Swaps in a minibinder against a PadR family regulator

The target was a PadR family transcriptional regulator from a Nitrososphaerales archaeon.

Target sequence: MIGRGIFKYIVLQTLKDKPMHGYEIMKTISDRFSGCYAPSAGIVYPTLQMLEDLGYVTAKEESGKKVYFITDEGRKFLEEKEKVVKGIAKNHILPSERISLNKELRSFARLIMTNYWDLTPEEAGKVERIIKEARDKINSLLLEGQ

Starting binder sequence: SKTPEQLREIKRQAAILADIGVPQVPRIIKKGFENGESSEEVERKLERAGKNFQELLVVAAHQ

Co-folded model of the target and the binder:
Amino acid sequence: MIGRGIFKYIVLQTLKDKPMHGYEIMKTISDRFSGCYAPSAGIVYPTLQMLEDLGYVTAKEESGKKVYFITDEGRKFLEEKEKVVKGIAKNHILPSERISLNKELRSFARLIMTNYWDLTPEEAGKVERIIKEARDKINSLLLEGQ
Amino acid sequence: SKTPEQLREIKRQAAILADIGVPQVPRIIKKGFENGESSEEVERKLERAGKNFQELLVVAAHQ
């Protein structure tokens, strides 16, 4: 399961853009992850309640449904968190190896994107095998570093 | 600074985030094709998803 600190951050980012009722929040988060993650009501509503208890979210009833709003306190908390997170991610001294790795990952994704729908079944099988072999090699490398 | 238990939890969260993020790539590409999106629009969606994934990894590492 995604950790509570991560999920709180996701919910606040979602409500930063506009107020939403709980279903809209679930759908917006699912769309953010292209449907690869779809939070349930059992996770979303307790998180909203906790954020409301912390003063970061407020709820107003409109037409029989609760609509959730990020508060000014919630916006300040999110801004401070994002500043720290982006500062760490930026790294004051960026290792050139990580910059080069990110460029290579993007180039790989672009290569796949531009050719994906034109691949023959044979080509797709060969590409899949190459990717599996690379994954296995990377996994072996990372296990040796343990 | 971090305990072995903390490092294990960070790795567990990173694995969960990867399981969510990796399938996004083929799905964004497929949806772009189905919706007639330009390669530039699809690339922007892939870049946004990658930045989102990296940001959440940092959140996971720093609670």

Every structure and binding outcome here was computed, and nothing was measured.

The first variant was H62->F, at a binder loop residue that rested on target I88. It was predicted to destabilize the complex severely. No reliable pose emerged, so the contacts offered no explanation, and the starting binder remained the parent.

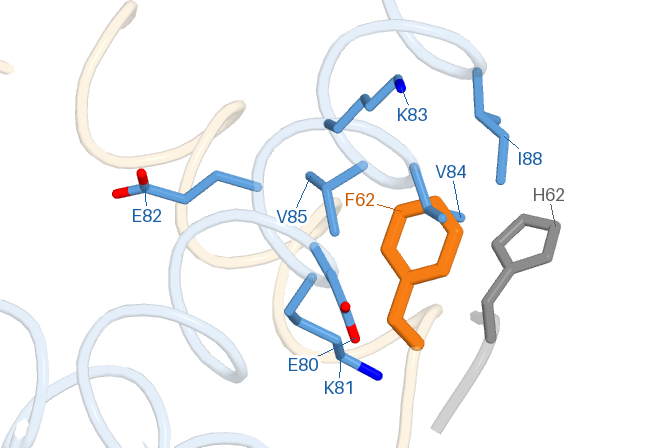
H62->F overlaid on the parent's pose near target V85 and I88, with the old side chain gray, the new one orange and target residues blue. The close-ups each come from a single predicted structure, whose polar contacts are dashed; a bond that most other predictions lack is treated as absent in the text.

P26->M/F33->R changed the binder's first helix, where P26 had no consistent partner and F33 lay against target W117. The pair was predicted to destabilize the complex greatly and was dropped. Without a dependable pose, neither swap could be singled out.

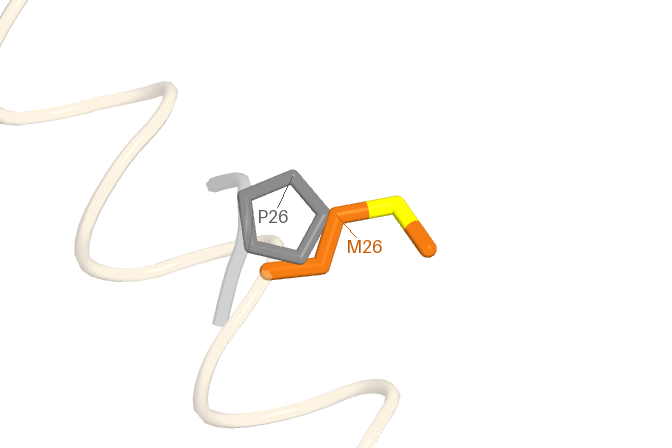
P26->M overlaid on the parent's pose, with no target residue near enough to draw.

F33->Q replaced only that binder ring beside target W117. This was predicted to stabilize the complex, and it became the parent. Glutamine kept the W117 contact, so an aromatic side chain appeared unnecessary. Elsewhere, binder E55 reached target K86 and lost both a hydrogen bond to Y9 and its closeness to the like-charged E82. Reduced repulsion may have helped, though the link to the swap was unclear.

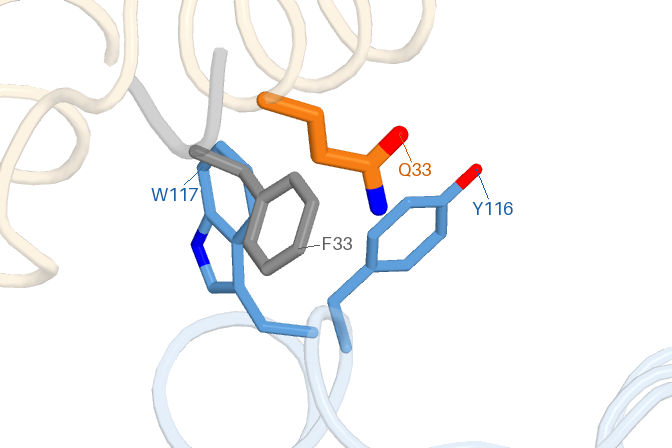
F33->Q beside target Y116 and W117.

In P23->A/N52->F, binder P23 in the first helix had grazed target C36, and N52 in the second had grazed target R32. The prediction was a stabilized complex, and both swaps were kept. A23 settled against C36, F52 lay on target R32 and F33, and binder E55 regained its bond to target Y9. The new ring plausibly buried more nonpolar surface, while alanine may have regularized the helix, but their contributions were not separated.

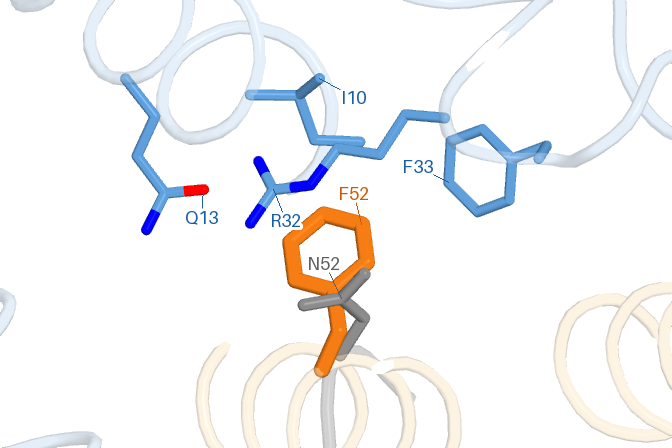
N52->F among target I10, Q13, R32 and F33.

Next came Q13->L/A60->V. Binder Q13 hydrogen-bonded to the backbone of target M1 and G3 and touched I2 and I6, while binder A60 also met I6. Together the swaps were predicted to destabilize the complex strongly, and they were discarded. No credible pose was found. Two branched, nonpolar replacements may have fitted poorly around I6.

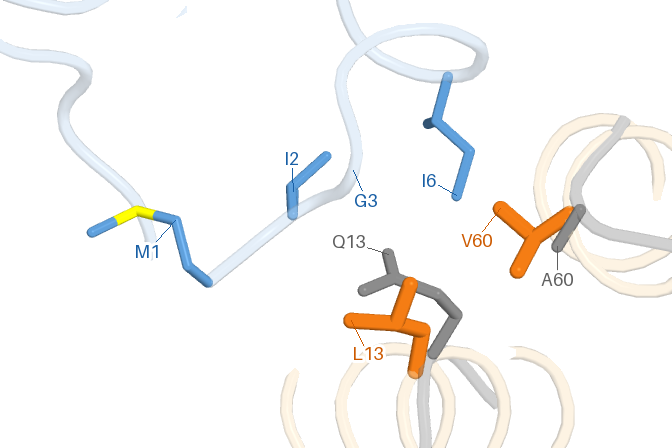
Q13->L/A60->V overlaid on the parent's pose by target M1, I2, G3 and I6.

E43->D/V58->A shortened two side chains of the binder's second helix. E43 formed a salt bridge with target R110, and V58 covered target V85, I88 and A89. Predicted stability was essentially unchanged, so the parent stayed. Aspartate preserved the bridge, and alanine held only V85. A new backbone hydrogen bond from binder H62 to target K81 may have offset the lost packing.

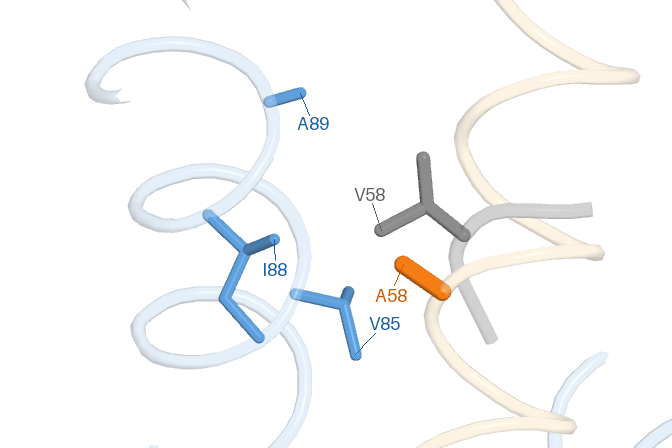
V58->A facing target V85, I88 and A89.

E55->I replaced a binder glutamate that hydrogen-bonded to target Y9 and touched V85 and K86. The swap was predicted to destabilize the complex and was not kept. Isoleucine contacted Y9 and V85 but could not make the hydrogen bond, and binder V59 slipped off target I6 and V85. Since an earlier parent had improved while losing that bond, the disturbed packing probably mattered too.

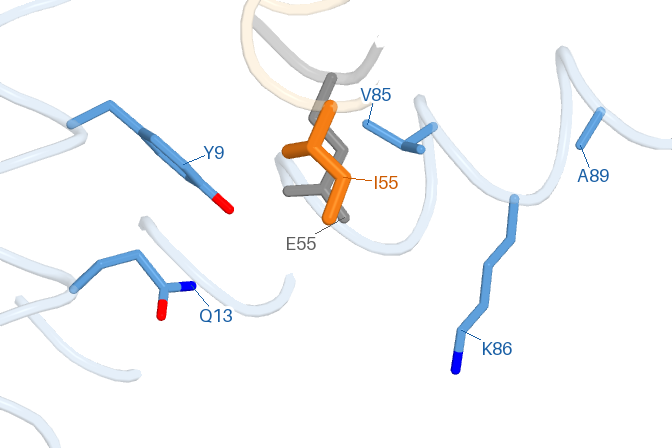
E55->I near target Y9, V85 and K86.

E43->D/L56->K again shortened the partner of target R110, and also replaced binder L56, which nestled among target I6, Y9, I10 and F33. A sharply destabilized complex was predicted, with no trustworthy pose, and the parent stood. Because D43 had been tolerated earlier, the likelier cause was lysine bringing a charge into a hydrophobic patch.

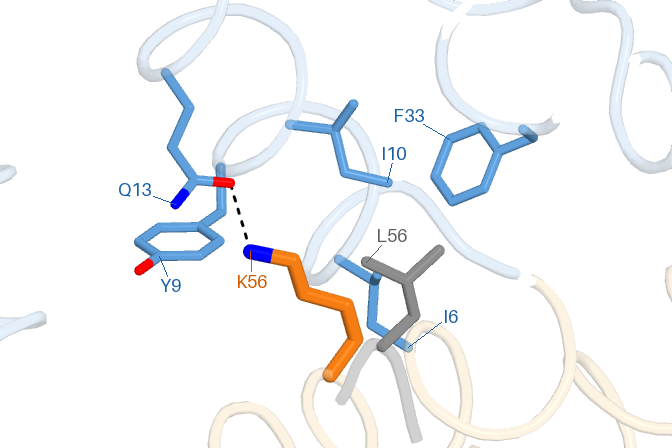
L56->K among target I6, Y9, I10 and F33.

E43->R/L56->S revisited the same binder salt bridge and hydrophobic contact. It too was predicted to destabilize the complex heavily and was set aside. The binder could not be placed reliably. Arginine might have repelled target R110, and small, polar serine might have left the patch uncovered, so either could have been responsible.

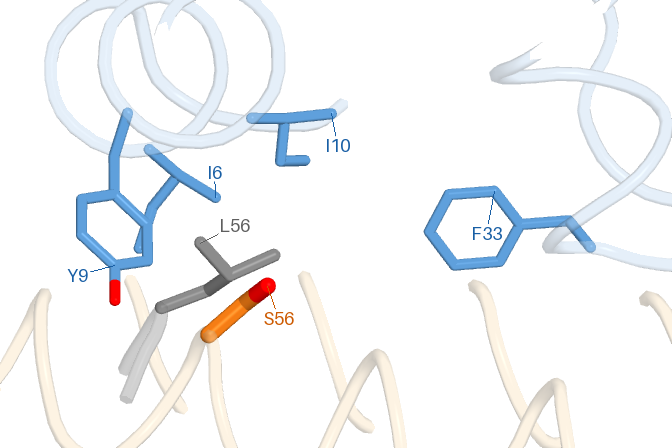
L56->S by target I6, Y9, I10 and F33.

For V25->I/E43->Q, the old binder residues touched target M113 and R110, respectively. The complex was predicted to be about as stable as before, and the parent was retained. Isoleucine stayed on M113, while glutamine only brushed R110. The salt bridge therefore seemed dispensable, unless the larger isoleucine had compensated.

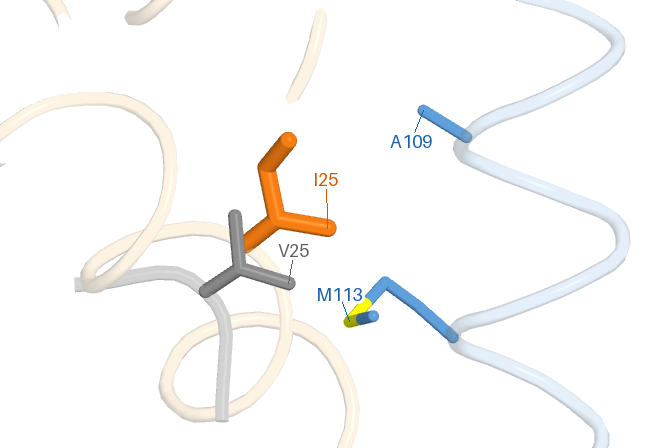
V25->I beside target A109 and M113.

R27->Q/V59->A altered both binder helices. R27 hydrogen-bonded to the backbone of target S34 and G35 and leaned on S34 and C36, while V59 sat against target I6, Y9 and V85. This variant was predicted to destabilize the complex and went no further. Q27 scarcely reached S34 and C36, and A59 kept just a faint touch on V85. Both replacements were probably too short.

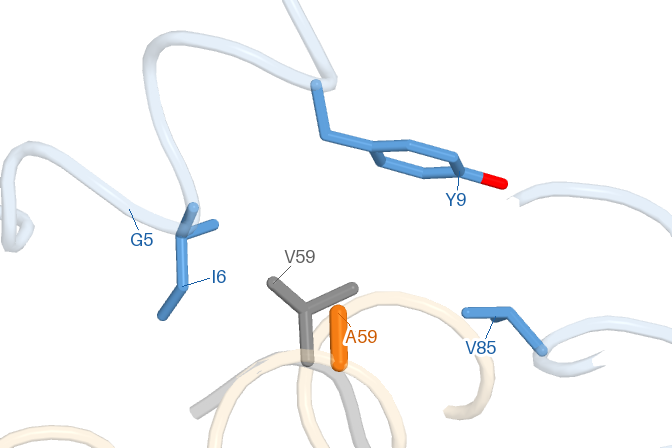
V59->A near target G5, I6, Y9 and V85.

Q13->R changed only the binder glutamine that bonded to the target's N-terminal backbone. The model predicted that it would destabilize the complex severely, and the parent was unchanged. No convincing pose remained. A longer, positively charged side chain may have been hard to accommodate beside target M1 and G3.

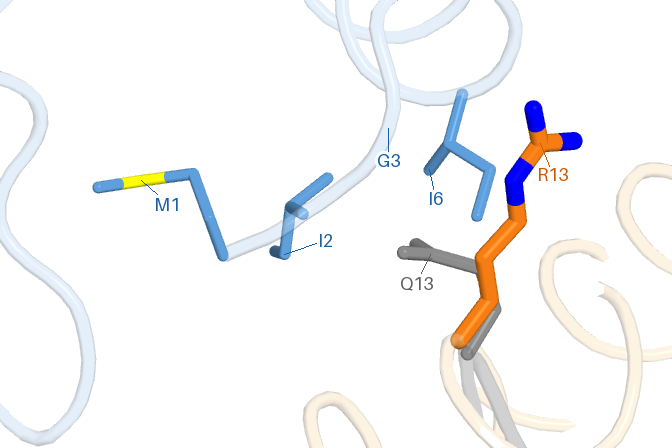
Q13->R overlaid on the parent's pose by target M1, I2, G3 and I6.

L17->Y enlarged a residue of the binder's first helix that lightly touched target I2 and I6. It was predicted to destabilize the complex greatly and was rejected. Tyrosine did contact both isoleucines, but binder Q13 lost target I6, binder V59 lost target V85, and binder E55 moved close to target E82. The ring seemed to win its contacts by displacing its neighbours.

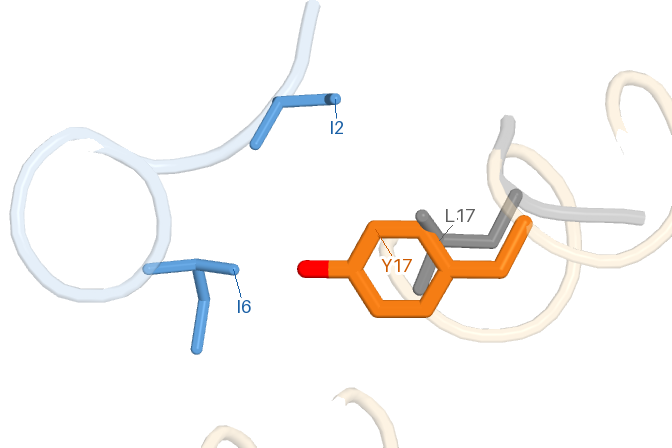
L17->Y against target I2 and I6.

Q13->E/P26->A replaced the binder's link to the target M1 and G3 backbone, along with a proline that by then touched target W117. Predicted stability hardly moved, and neither swap was adopted. E13 kept only target I6, and A26 had no lasting partner. New contacts elsewhere, including binder I20 with target C36, may have balanced the losses. Taken with the leucine and arginine variants, this suggested that a glutamine-like shape mattered more at position 13 than the hydrogen bonds did.

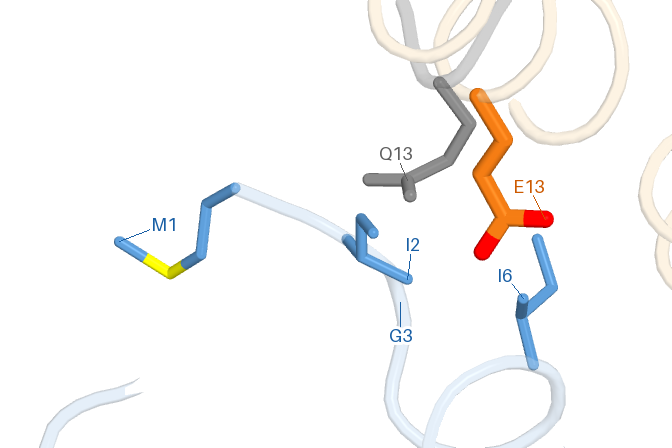
Q13->E near target M1, I2, G3 and I6.

In I20->F/Q54->L, binder I20 had fitted against target I2, F33 and Y37, while binder Q54 only skimmed target A89. The combination was predicted to destabilize the complex drastically and was abandoned. It gave no reliable pose. Crowding by the ring at the well-packed position 20 was a plausible cause, though that swap was never tested alone.

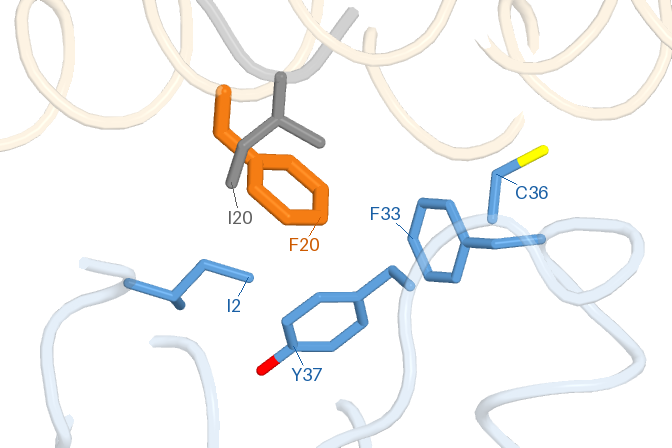
I20->F among target I2, F33, C36 and Y37.

G21->Y/P26->F put two aromatic residues into the binder's first helix, where G21 had no regular partner and P26 touched target W117. These swaps were predicted to stabilize the complex and were carried forward. Y21 hydrogen-bonded to target N102, and F26 lay across target A109 and M113. Binder I29 gained target A109 and R110, although binder V25 left M113. The rings probably extended the interface along this target helix, and removing glycine and proline may have steadied the binder's own. Neither swap could be credited alone.

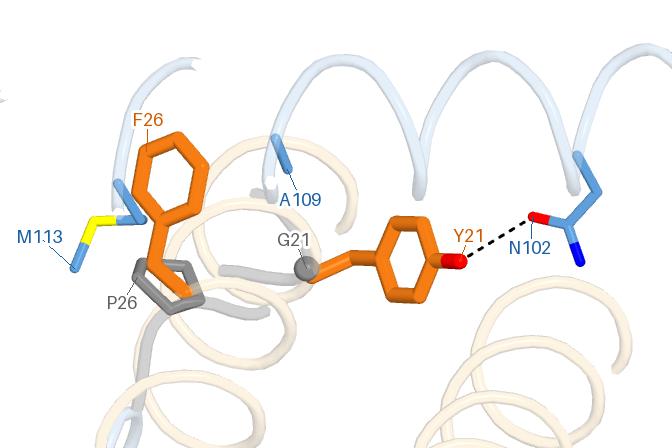
G21->Y/P26->F by target N102, A109 and M113, with the old binder overlaid on the new pose.

That variant was the best overall. It carried G21->Y/P23->A/P26->F/F33->Q/N52->F and was predicted to form a far more stable complex than the starting binder, with a confidently modelled interface.

Final binder sequence: SKTPEQLREIKRQAAILADIYVAQVFRIIKKGQENGESSEEVERKLERAGKFFQELLVVAAHQ

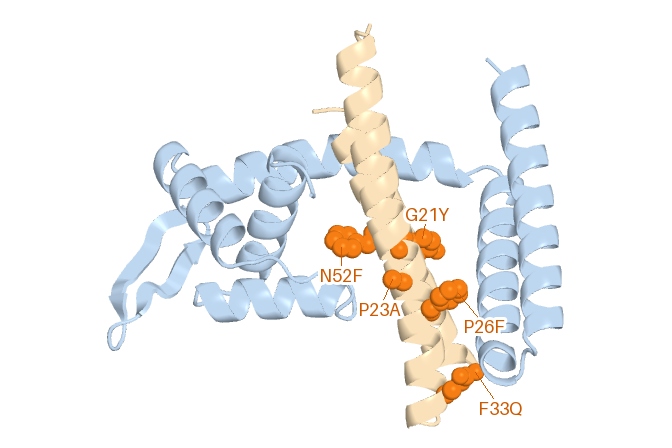
The whole final complex, with the target pale blue, the binder pale orange and side chains changed from the start as orange spheres.

Overall, the predictions favored aliphatic binder residues on the hydrophobic surface formed by target I2, I6, Y9, I10, F33 and V85: leucine at 17 and 56, isoleucine at 20 and valine at 59. Aromatic residues were favored where there appeared to be room, with binder F52 by target R32 and F33, F26 on target A109 and M113, and Y21 reaching target N102.

Among polar positions, the modelled interface favored keeping binder Q13 at the target's N-terminus, R27 at the target loop around S34, and E55 by target Y9 and K86. Binder E43, opposite target R106 and R110 in the final model, had tolerated aspartate or glutamine in paired swaps. The predictions argued against tyrosine at binder 17, arginine at 13, isoleucine at 55 and phenylalanine at 62. Less certainly, because those swaps came in pairs, they also disfavored a ring at 20, polar or charged residues at 56, and shorter side chains at 27 and 59.